Nanobody substitutions against a bacterial thioredoxin family protein

The target was a bacterial thioredoxin family protein, or one domain of it: MAPKSGAAIQVMGTGCASCHTLLENTQEAVRSLGLNVDVEYVQDMATIAGYGVMSLPALVVHGKVVSTGKVLKPAQIEALLKDGKE

The starting nanobody, numbered sequentially like the target, was: QVQLQESGGGLVQAGDSLRLSCAASGRISYLPGAGWFRQAPGKEREFVAASYLKNEYADSVKGRFTISRNNAKNTVYLQMNSLKPEDTAVYYCVALIRDSYYDDDYDLYSFYWGQGTQVTVSS

Backbone model:
């Protein structure tokens, strides 16, 4: 089953502290860039495994997995969000 | 190193039941989720069932298949009732396991996949 495109920015996780930290950092990065989008927190195993994600937490931008197995800081996330849409 | 070992596949007739098992072994600190996907020849791998936070099922198997776990043995089961020829596929076990191998302060998790077990349902 191919994963469906969801919100423009998704954080995938298990509900762990690391996963929530990535979510908070992603929300901060979105605010800092002035983007008017919500960050979706995805815990559904069918969706996460369907994306082919091998490690959590993960960051997905416009349906593309851009980071796995890391807790990115807000500045790193900002860079990823800018780089994906020049 | 984590390994998943599936068992219980085989050839059955339509209307029969079959129970798949998947045992996870190796260095396992925490296994919060496990599930099953399947792939029929010429088709994409599709979700079947998962036991994670709550039990979830694909619409095509809802009411017929039941996922369960034995957490003490790191084993997940798929009870497949009222089997149909359309259920014919290789069934893959997947598990989400906390990776204690990395050296940073964060809990990180990895997916592990089994080798697959063939289920064939004849009419």
């Amino acid at each position: 089953m191919a994963p469906k495109s969801g919100a423009a920015i998704q954080v995938m996780g298990t509900g762990c502290a690391s996963c929530h930290t990535l979510l908070e950092n992603t929300q901060e990065a979105v605010r800092s860039l002035g983007l008017n989008v919500d960050v979706e927190y995805v815990q559904d195993m069918a969706t996460i495994a369907g994306y082919g994600v091998m490690s959590l937490p993960a960051l997905v931008v416009h349906g593309k997995v851009v980071s796995t197995g890391k807790v990115l800081k807000p500045a790193q996330i900002e860079a990823l969000l800018k780089d994906g849409k020049e | 190193q984590v390994q998943l070992q599936e068992s219980g596949g085989g050839l059955v007739q339509a209307g029969d039941s079959l129970r798949l098992s998947c045992a996870a072994s190796g260095r396992i600190s925490y296994l919060p989720g496990a599930g099953w996907f399947r792939q029929a020849p010429g088709k994409e791998r599709e979700f079947v069932a998962a036991s994670y936070l709550k039990n979830e099922y694909a619409d095509s198997v809802k009411g017929r298949f039941t996922i369960s776990r034995n957490n003490a043995k790191n084993t997940v089961y798929l009870q497949m009732n009222s089997l149909k020829p359309e259920d014919t596929a290789v069934y893959y076990c997947v598990a989400l396991i906390r990776d204690s191998y990395y050296d940073d302060d964060y809990d990180l998790y990895s997916f592990y996949w089994g080798q697959g077990t063939q289920v064939t349902v004849s009419s």

All structures and outcomes here are model predictions, not experimental results.

Round 1 made p.Leu108Val in the binder's CDR3, and predicted binding improved. Valine lay against target Gly69 just as leucine had, so the contacts left the gain unexplained. This became the running best.

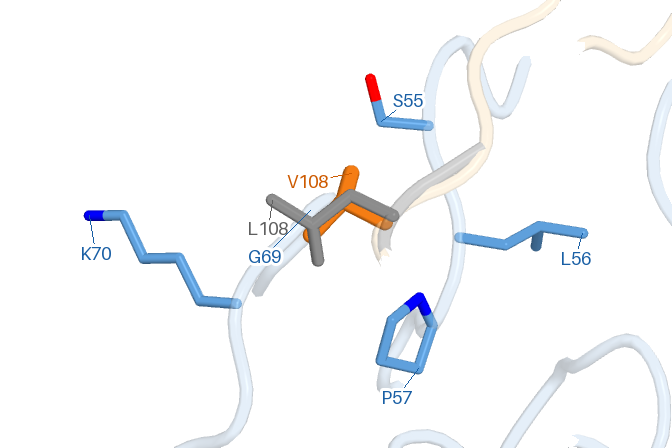
p.Leu108Val near target Ser55, Leu56, Pro57, Gly69 and Lys70, with the old side chain gray, the new one orange and target residues blue. Throughout, dashed lines are the polar contacts of just the one model drawn; a bond that most other predictions lack is treated as absent in the text.

Round 2 combined p.Leu96Thr and p.Val108Ala: a far worse predicted binder. These CDR3 positions had covered target Leu56 and Gly69, and the variant could not be placed reliably. Trimming both plausibly removed too much nonpolar surface.

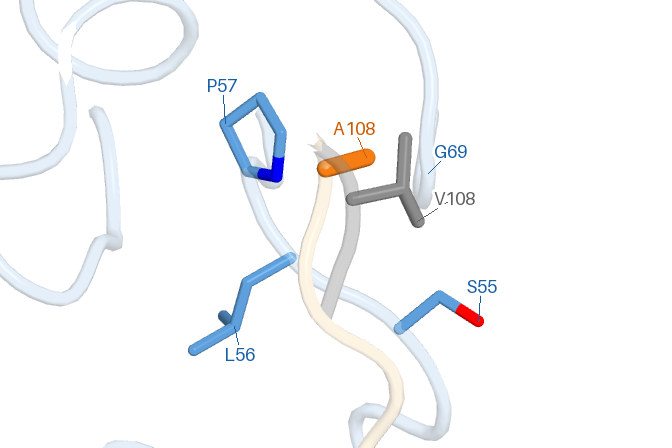
p.Val108Ala near target Leu56, Pro57 and Gly69.

In round 3, with p.Gly33Val, p.Ser110Ile and p.Phe111Leu, predicted engagement of the target waned. Binder Gly33, in CDR1, had grazed target Met45, Ser110 had hydrogen-bonded to target Ser55, and Phe111 had nestled among target Met45, Ile48, Val53, Met54 and Leu56. Isoleucine cannot make that side-chain bond, but the uncertain complex identified no single culprit.

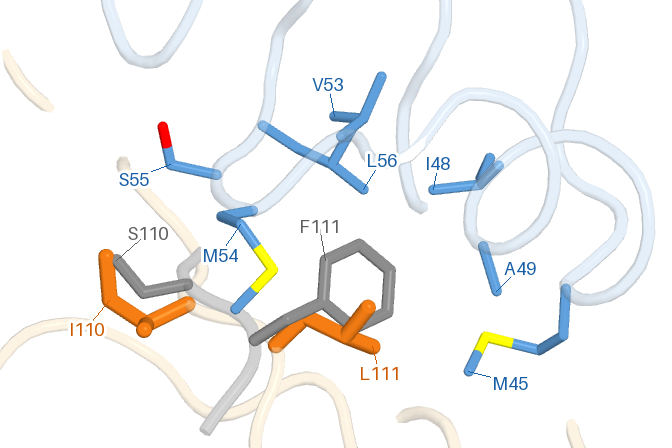
p.Phe111Leu and p.Ser110Ile near target Met45, Ile48, Met54 and Ser55.

When round 4 applied p.Gly35Arg, p.Ala50Thr and p.Tyr109Ser, predicted binding fell steeply, leaving no dependable arrangement. Binder Gly35 and Ala50 had bordered target Met45, where larger residues may not have fitted. Serine also removed the ring that had covered target Thr14 and Cys16.

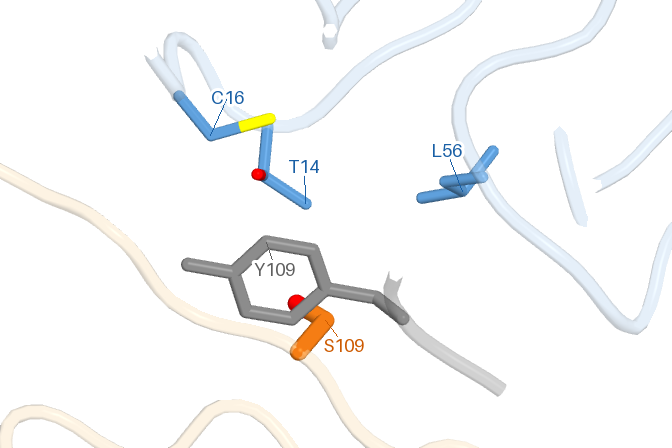
p.Tyr109Ser near target Thr14, Cys16 and Leu56.

Round 5 introduced p.Leu53Val, p.Tyr109Arg and p.Ser110Asn, and the result was a decline in predicted binding. Binder Arg109 kept the backbone hydrogen bond with target Leu56 but traded tyrosine's contact with target Thr14 and Cys16 for a hydrogen bond to Thr14. Asn110 preserved the bond to target Ser55, while binder Val53 lost target Gln43 and Phe111 lost target Val53. The new bond apparently did not repay the lost packing.

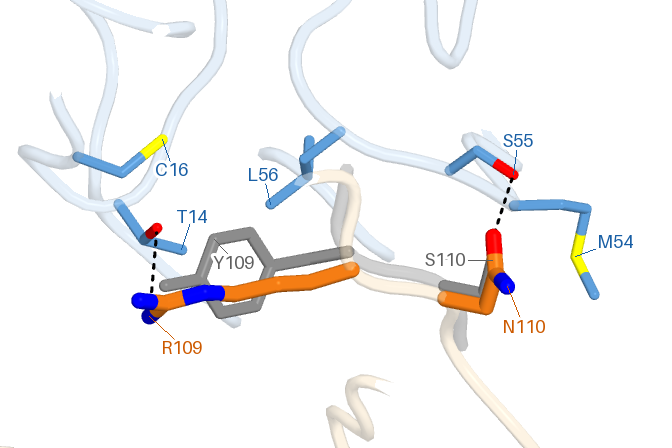
p.Tyr109Arg and p.Ser110Asn near target Thr14, Cys16, Ser55 and Leu56.

The computed verdict on round 6, p.Gly35Asn with p.Tyr106Ser and p.Asp107Gly, was much poorer binding. Binder Tyr106 had rested against target Ser18 and Val71, and Asp107 had made a backbone hydrogen bond to that serine. No trustworthy complex emerged, perhaps because the loop lost a ring and gained flexibility, or because Asn35 crowded target Met45.

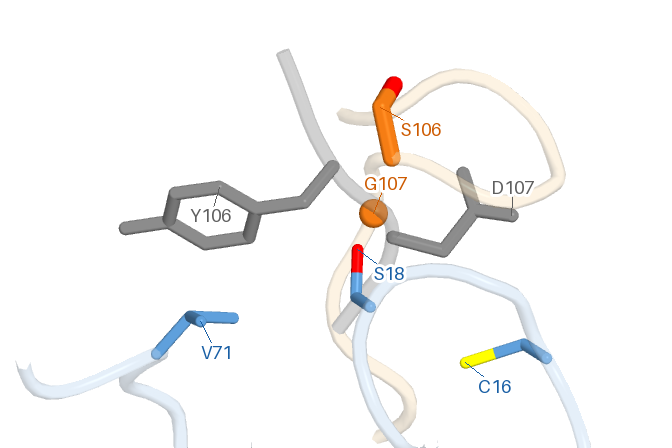
p.Tyr106Ser and p.Asp107Gly near target Cys16, Ser18 and Val71.

Round 7 tried p.Ala34Pro, p.Leu96Phe and p.Tyr106Asp: a far worse binder by prediction, again without a credible placement. Proline could have distorted CDR1 beside target Met45, phenylalanine added bulk at target Leu56, and aspartate put a charge by the nonpolar target Val71.

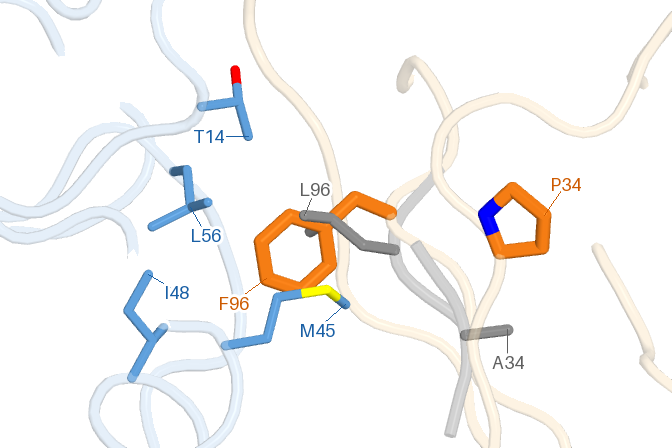
p.Leu96Phe and p.Ala34Pro near target Thr14, Met45, Ile48 and Leu56.

With p.Leu96Phe and p.Tyr101Asp in round 8, modelled engagement weakened and the geometry was unresolved. Binder Tyr101 had only brushed target Gly69, so suspicion fell on replacing the leucine against target Leu56, although the added charge could also have mattered.

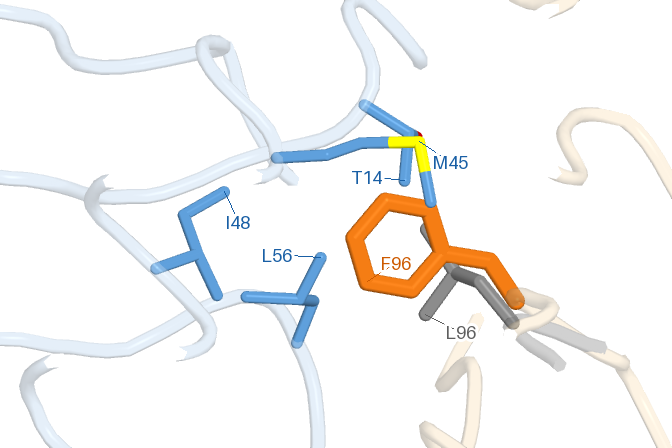
p.Leu96Phe near target Thr14, Met45, Ile48 and Leu56.

Once round 9 applied p.Asp107Glu and p.Tyr109Thr, predicted binding went down, with no reliable complex to inspect. Glutamate lengthened the acid beside target Ser18, while threonine was probably too short to cover target Thr14 and Cys16 as tyrosine had.

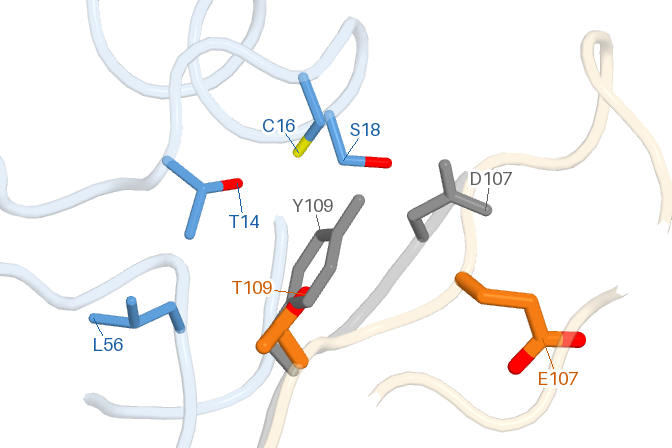
p.Tyr109Thr and p.Asp107Glu near target Thr14, Cys16, Ser18 and Leu56.

Introducing p.Gly33Trp and p.Leu96Trp in round 10 brought a predicted decline. Binder Trp33 spread over target Met45, Ala46 and Ala49, and Trp96 reached beyond target Leu56 to Thr14 and Met45. However, the nanobody shifted, and CDR2 residues Ala50, Tyr52 and Leu53 lost contacts with target Met45 or Gln43. The big rings seemed to gain surface at their neighbours' expense.

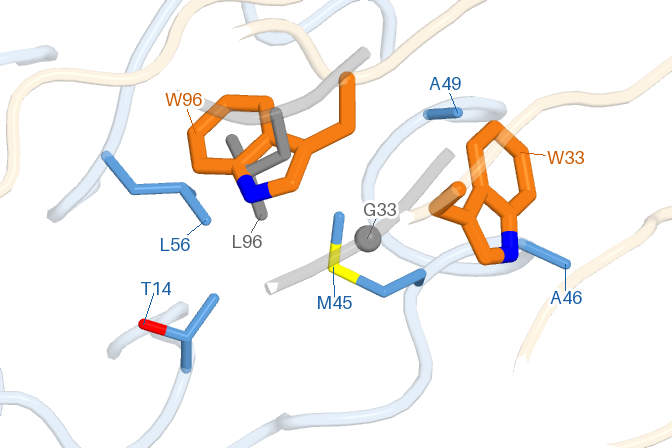
p.Leu96Trp and p.Gly33Trp near target Thr14, Met45, Ala46, Ala49 and Leu56.

For round 11, p.Leu53Arg with p.Asp107Pro, the computed verdict was improved binding. Binder Pro107 kept the backbone bond to target Ser18, and Tyr102 newly met target Lys70 and Val71. Arg53 only skimmed target Gln43, and Ser110 lost its bond to target Ser55. Proline may have stiffened CDR3 favourably, though it was not tested alone. Both substitutions entered the running best.

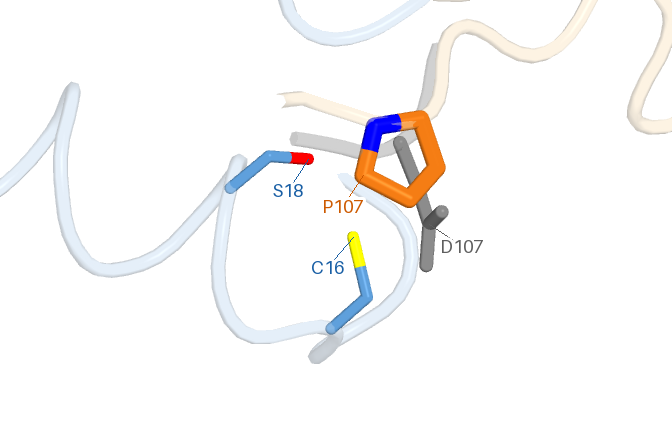
p.Asp107Pro near target Cys16 and Ser18.

Round 12 paired p.Tyr30Asp with p.Asp103Pro: a much worse predicted binder. Neither position, in CDR1 and CDR3 respectively, touched the target consistently before or after. Binder Tyr102 let go of target Lys70 and Val71, but the contacts hardly explained so large a drop.

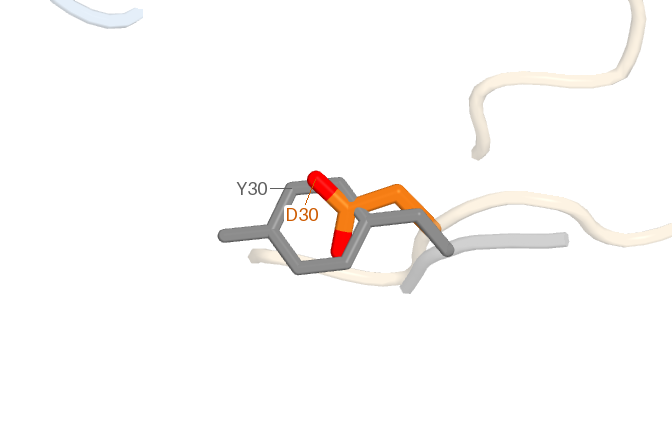
p.Tyr30Asp, with no target residue close enough to draw.

Under p.Tyr102Trp, p.Pro107Leu and p.Tyr109Asp in round 13, predicted engagement waned sharply. Binder Trp102 lost target Lys70 and Val71, and Asp109 hydrogen-bonded to target Thr14 but left Cys16. The backbone bonds from positions 107 and 109 survived, and binder Arg98 gained a bond to target Thr14. As in round 5, polar contacts seemed a poor exchange for aromatic cover.

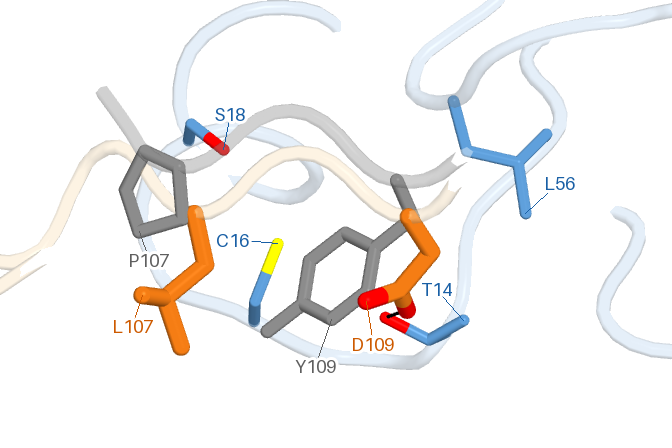
p.Tyr109Asp and p.Pro107Leu near target Thr14, Cys16, Ser18 and Leu56.

When p.Tyr52Phe and p.Pro107Leu were applied in round 14, predicted binding dropped. Binder Phe52 touched target Thr14 and Met45 but lacked the hydroxyl that had bonded to the Thr14 backbone. Leu107 kept its bond to target Ser18, while Tyr102 slipped off target Val71. Either the missing hydroxyl or a looser loop could have been responsible.

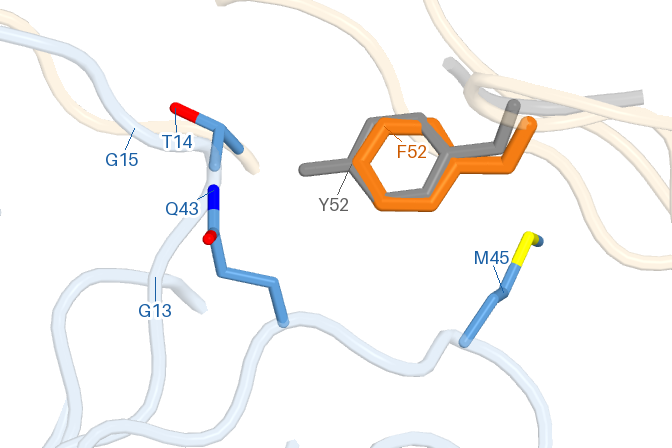
p.Tyr52Phe near target Thr14, Gly15, Gln43 and Met45.

Round 15 introduced p.Phe111Met, with essentially no shift in predicted binding. Methionine held on to target Met54, backbone bond included, and reached target Ala49, but gave up Met45, Ile48, Val53 and Leu56. Binder Trp113 moved against target Met54, perhaps compensating, and Glu56 no longer sat close to the like-charged target Asp44. A ring appeared dispensable here, though the running best stayed unchanged.

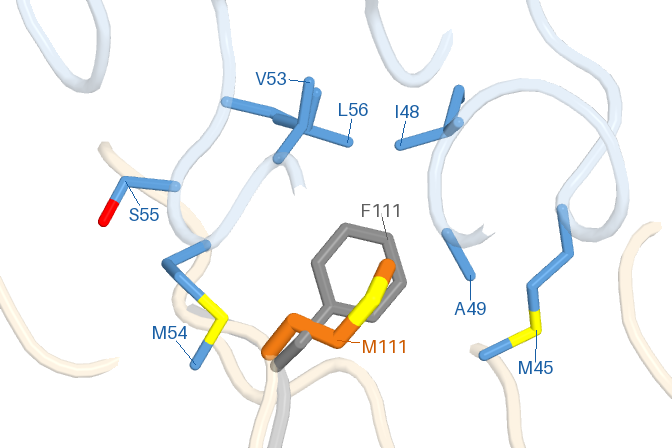
p.Phe111Met near target Met45, Ile48, Ala49, Val53, Met54 and Leu56.

The verdict on round 16, p.Leu96Phe with p.Tyr106Ile and p.Ser110Arg, was far weaker predicted binding. Binder Phe96 added contacts with target Thr14 and Met45, Ile106 kept target Ser18 and Val71 but lost Thr21, and Arg110 remained marginal beside target Met54 and Ser55. Binder Pro107 lost its bond to target Ser18, suggesting a disturbed loop.

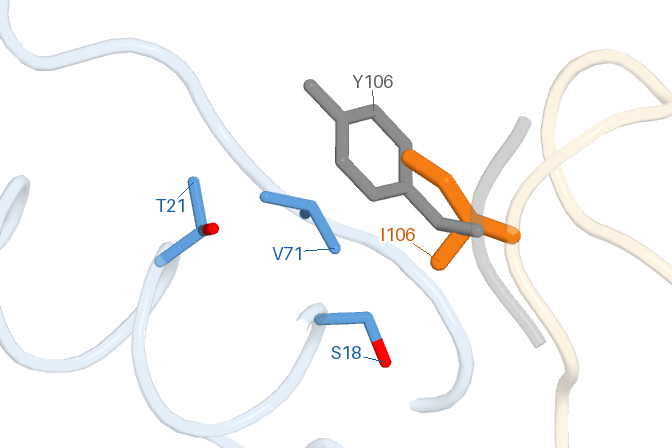
p.Tyr106Ile near target Ser18, Thr21 and Val71.

Round 17 brought together p.Tyr52Asp, p.Ser110Asn and p.Phe111Met: a better predicted binder. Binder Asp52 stayed against target Met45 and bonded to its backbone instead of Thr14's. Asn110 restored the bond to target Ser55, and Met111 and Trp113 behaved as in round 15. Since methionine alone had been neutral, the polar changes plausibly helped. All three joined the running best.

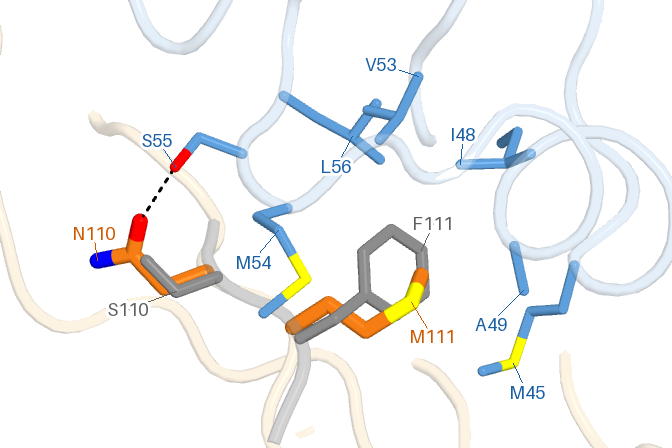
p.Phe111Met and p.Ser110Asn near target Ala49, Met54 and Ser55.

With p.Lys54Gly and p.Tyr106Asn in round 18, computed engagement diminished. Binder position 54, in CDR2, had no lasting contact either way. Asn106 retained target Val71 but lost Ser18, which binder Pro107 now leaned on, and Tyr102 left target Lys70 and Val71. The smaller side chain probably supported this edge less well.

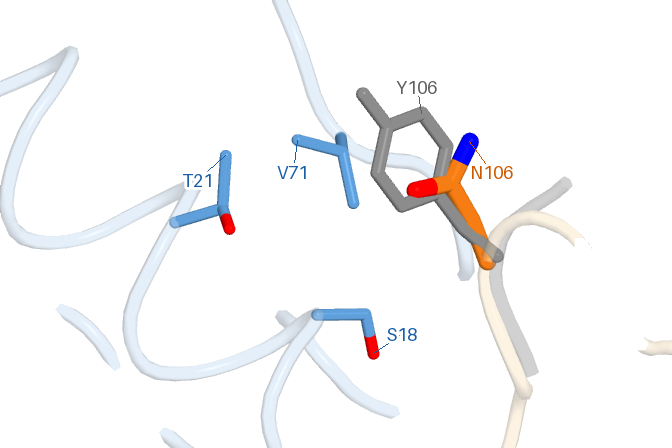
p.Tyr106Asn near target Ser18, Thr21 and Val71.

When round 19 applied p.Glu56Ser, p.Ser100Pro and p.Asp103Pro, predicted binding went up, and all three were kept. Serine removed a CDR2 negative charge near target Asp44, plausibly easing repulsion. Neither proline contacted the target steadily, but they may have reshaped CDR3: binder Tyr106 left target Ser18, replaced Tyr102 against target Lys70 and bonded to the Val71 backbone. Framework Phe37 also reached target Gly50. Pro103 had featured in round 12's loss, so it was evidently tolerable in different company.

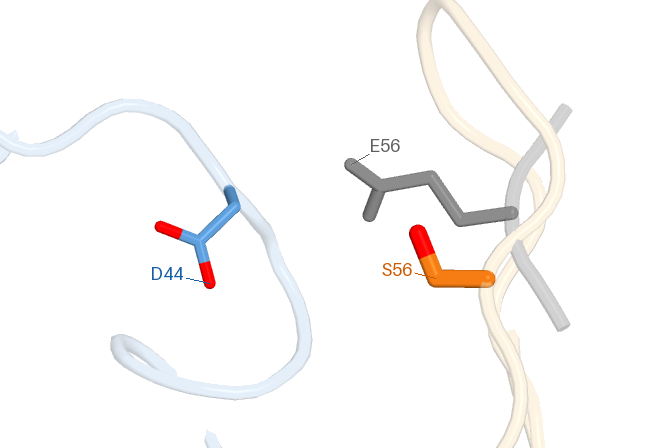
p.Glu56Ser near target Asp44.

The round 19 design was the best overall, predicted to bind far better than the start and with a confidently modelled interface. It carried p.Tyr52Asp, p.Leu53Arg, p.Glu56Ser, p.Ser100Pro, p.Asp103Pro, p.Asp107Pro, p.Leu108Val, p.Ser110Asn and p.Phe111Met.

Its sequence was: QVQLQESGGGLVQAGDSLRLSCAASGRISYLPGAGWFRQAPGKEREFVAASDRKNSYADSVKGRFTISRNNAKNTVYLQMNSLKPEDTAVYYCVALIRDPYYPDDYPVYNMYWGQGTQVTVSS

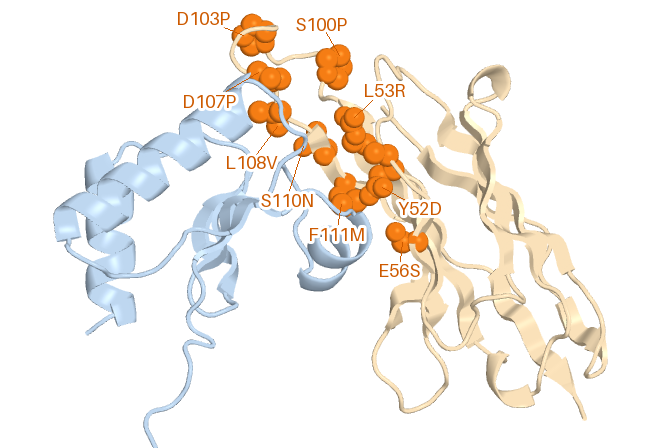
The whole final complex, with the target pale blue, the binder pale orange and side chains differing from the start as orange spheres.

For this target, the predictions favoured a CDR3 anchored by backbone hydrogen bonds from binder positions 107, 109 and 111 to target Ser18, Leu56 and Met54. Along that stretch they preferred tyrosine at 106 against target Lys70 and Val71, proline at 107, valine at 108 over target Gly69, tyrosine at 109 across target Thr14 and Cys16, a modest hydrogen-bonding residue at 110 for target Ser55, and methionine or phenylalanine at 111. Binder Phe37, Phe47, Val94, Leu96 and Trp113 supplied nonpolar cover for the target's Met45 to Gly50 helix and nearby Met54 and Leu56. In CDR2, the favoured design had a hydrogen-bonding side chain at 52 and no acid at 56 facing target Asp44.

The predictions argued against replacing binder Tyr106 or Tyr109, swapping Leu96 for threonine or an aromatic, and enlarging residues 33 to 35 beside target Met45. Those changes were only tried in combinations, so they remained cautions rather than isolated effects.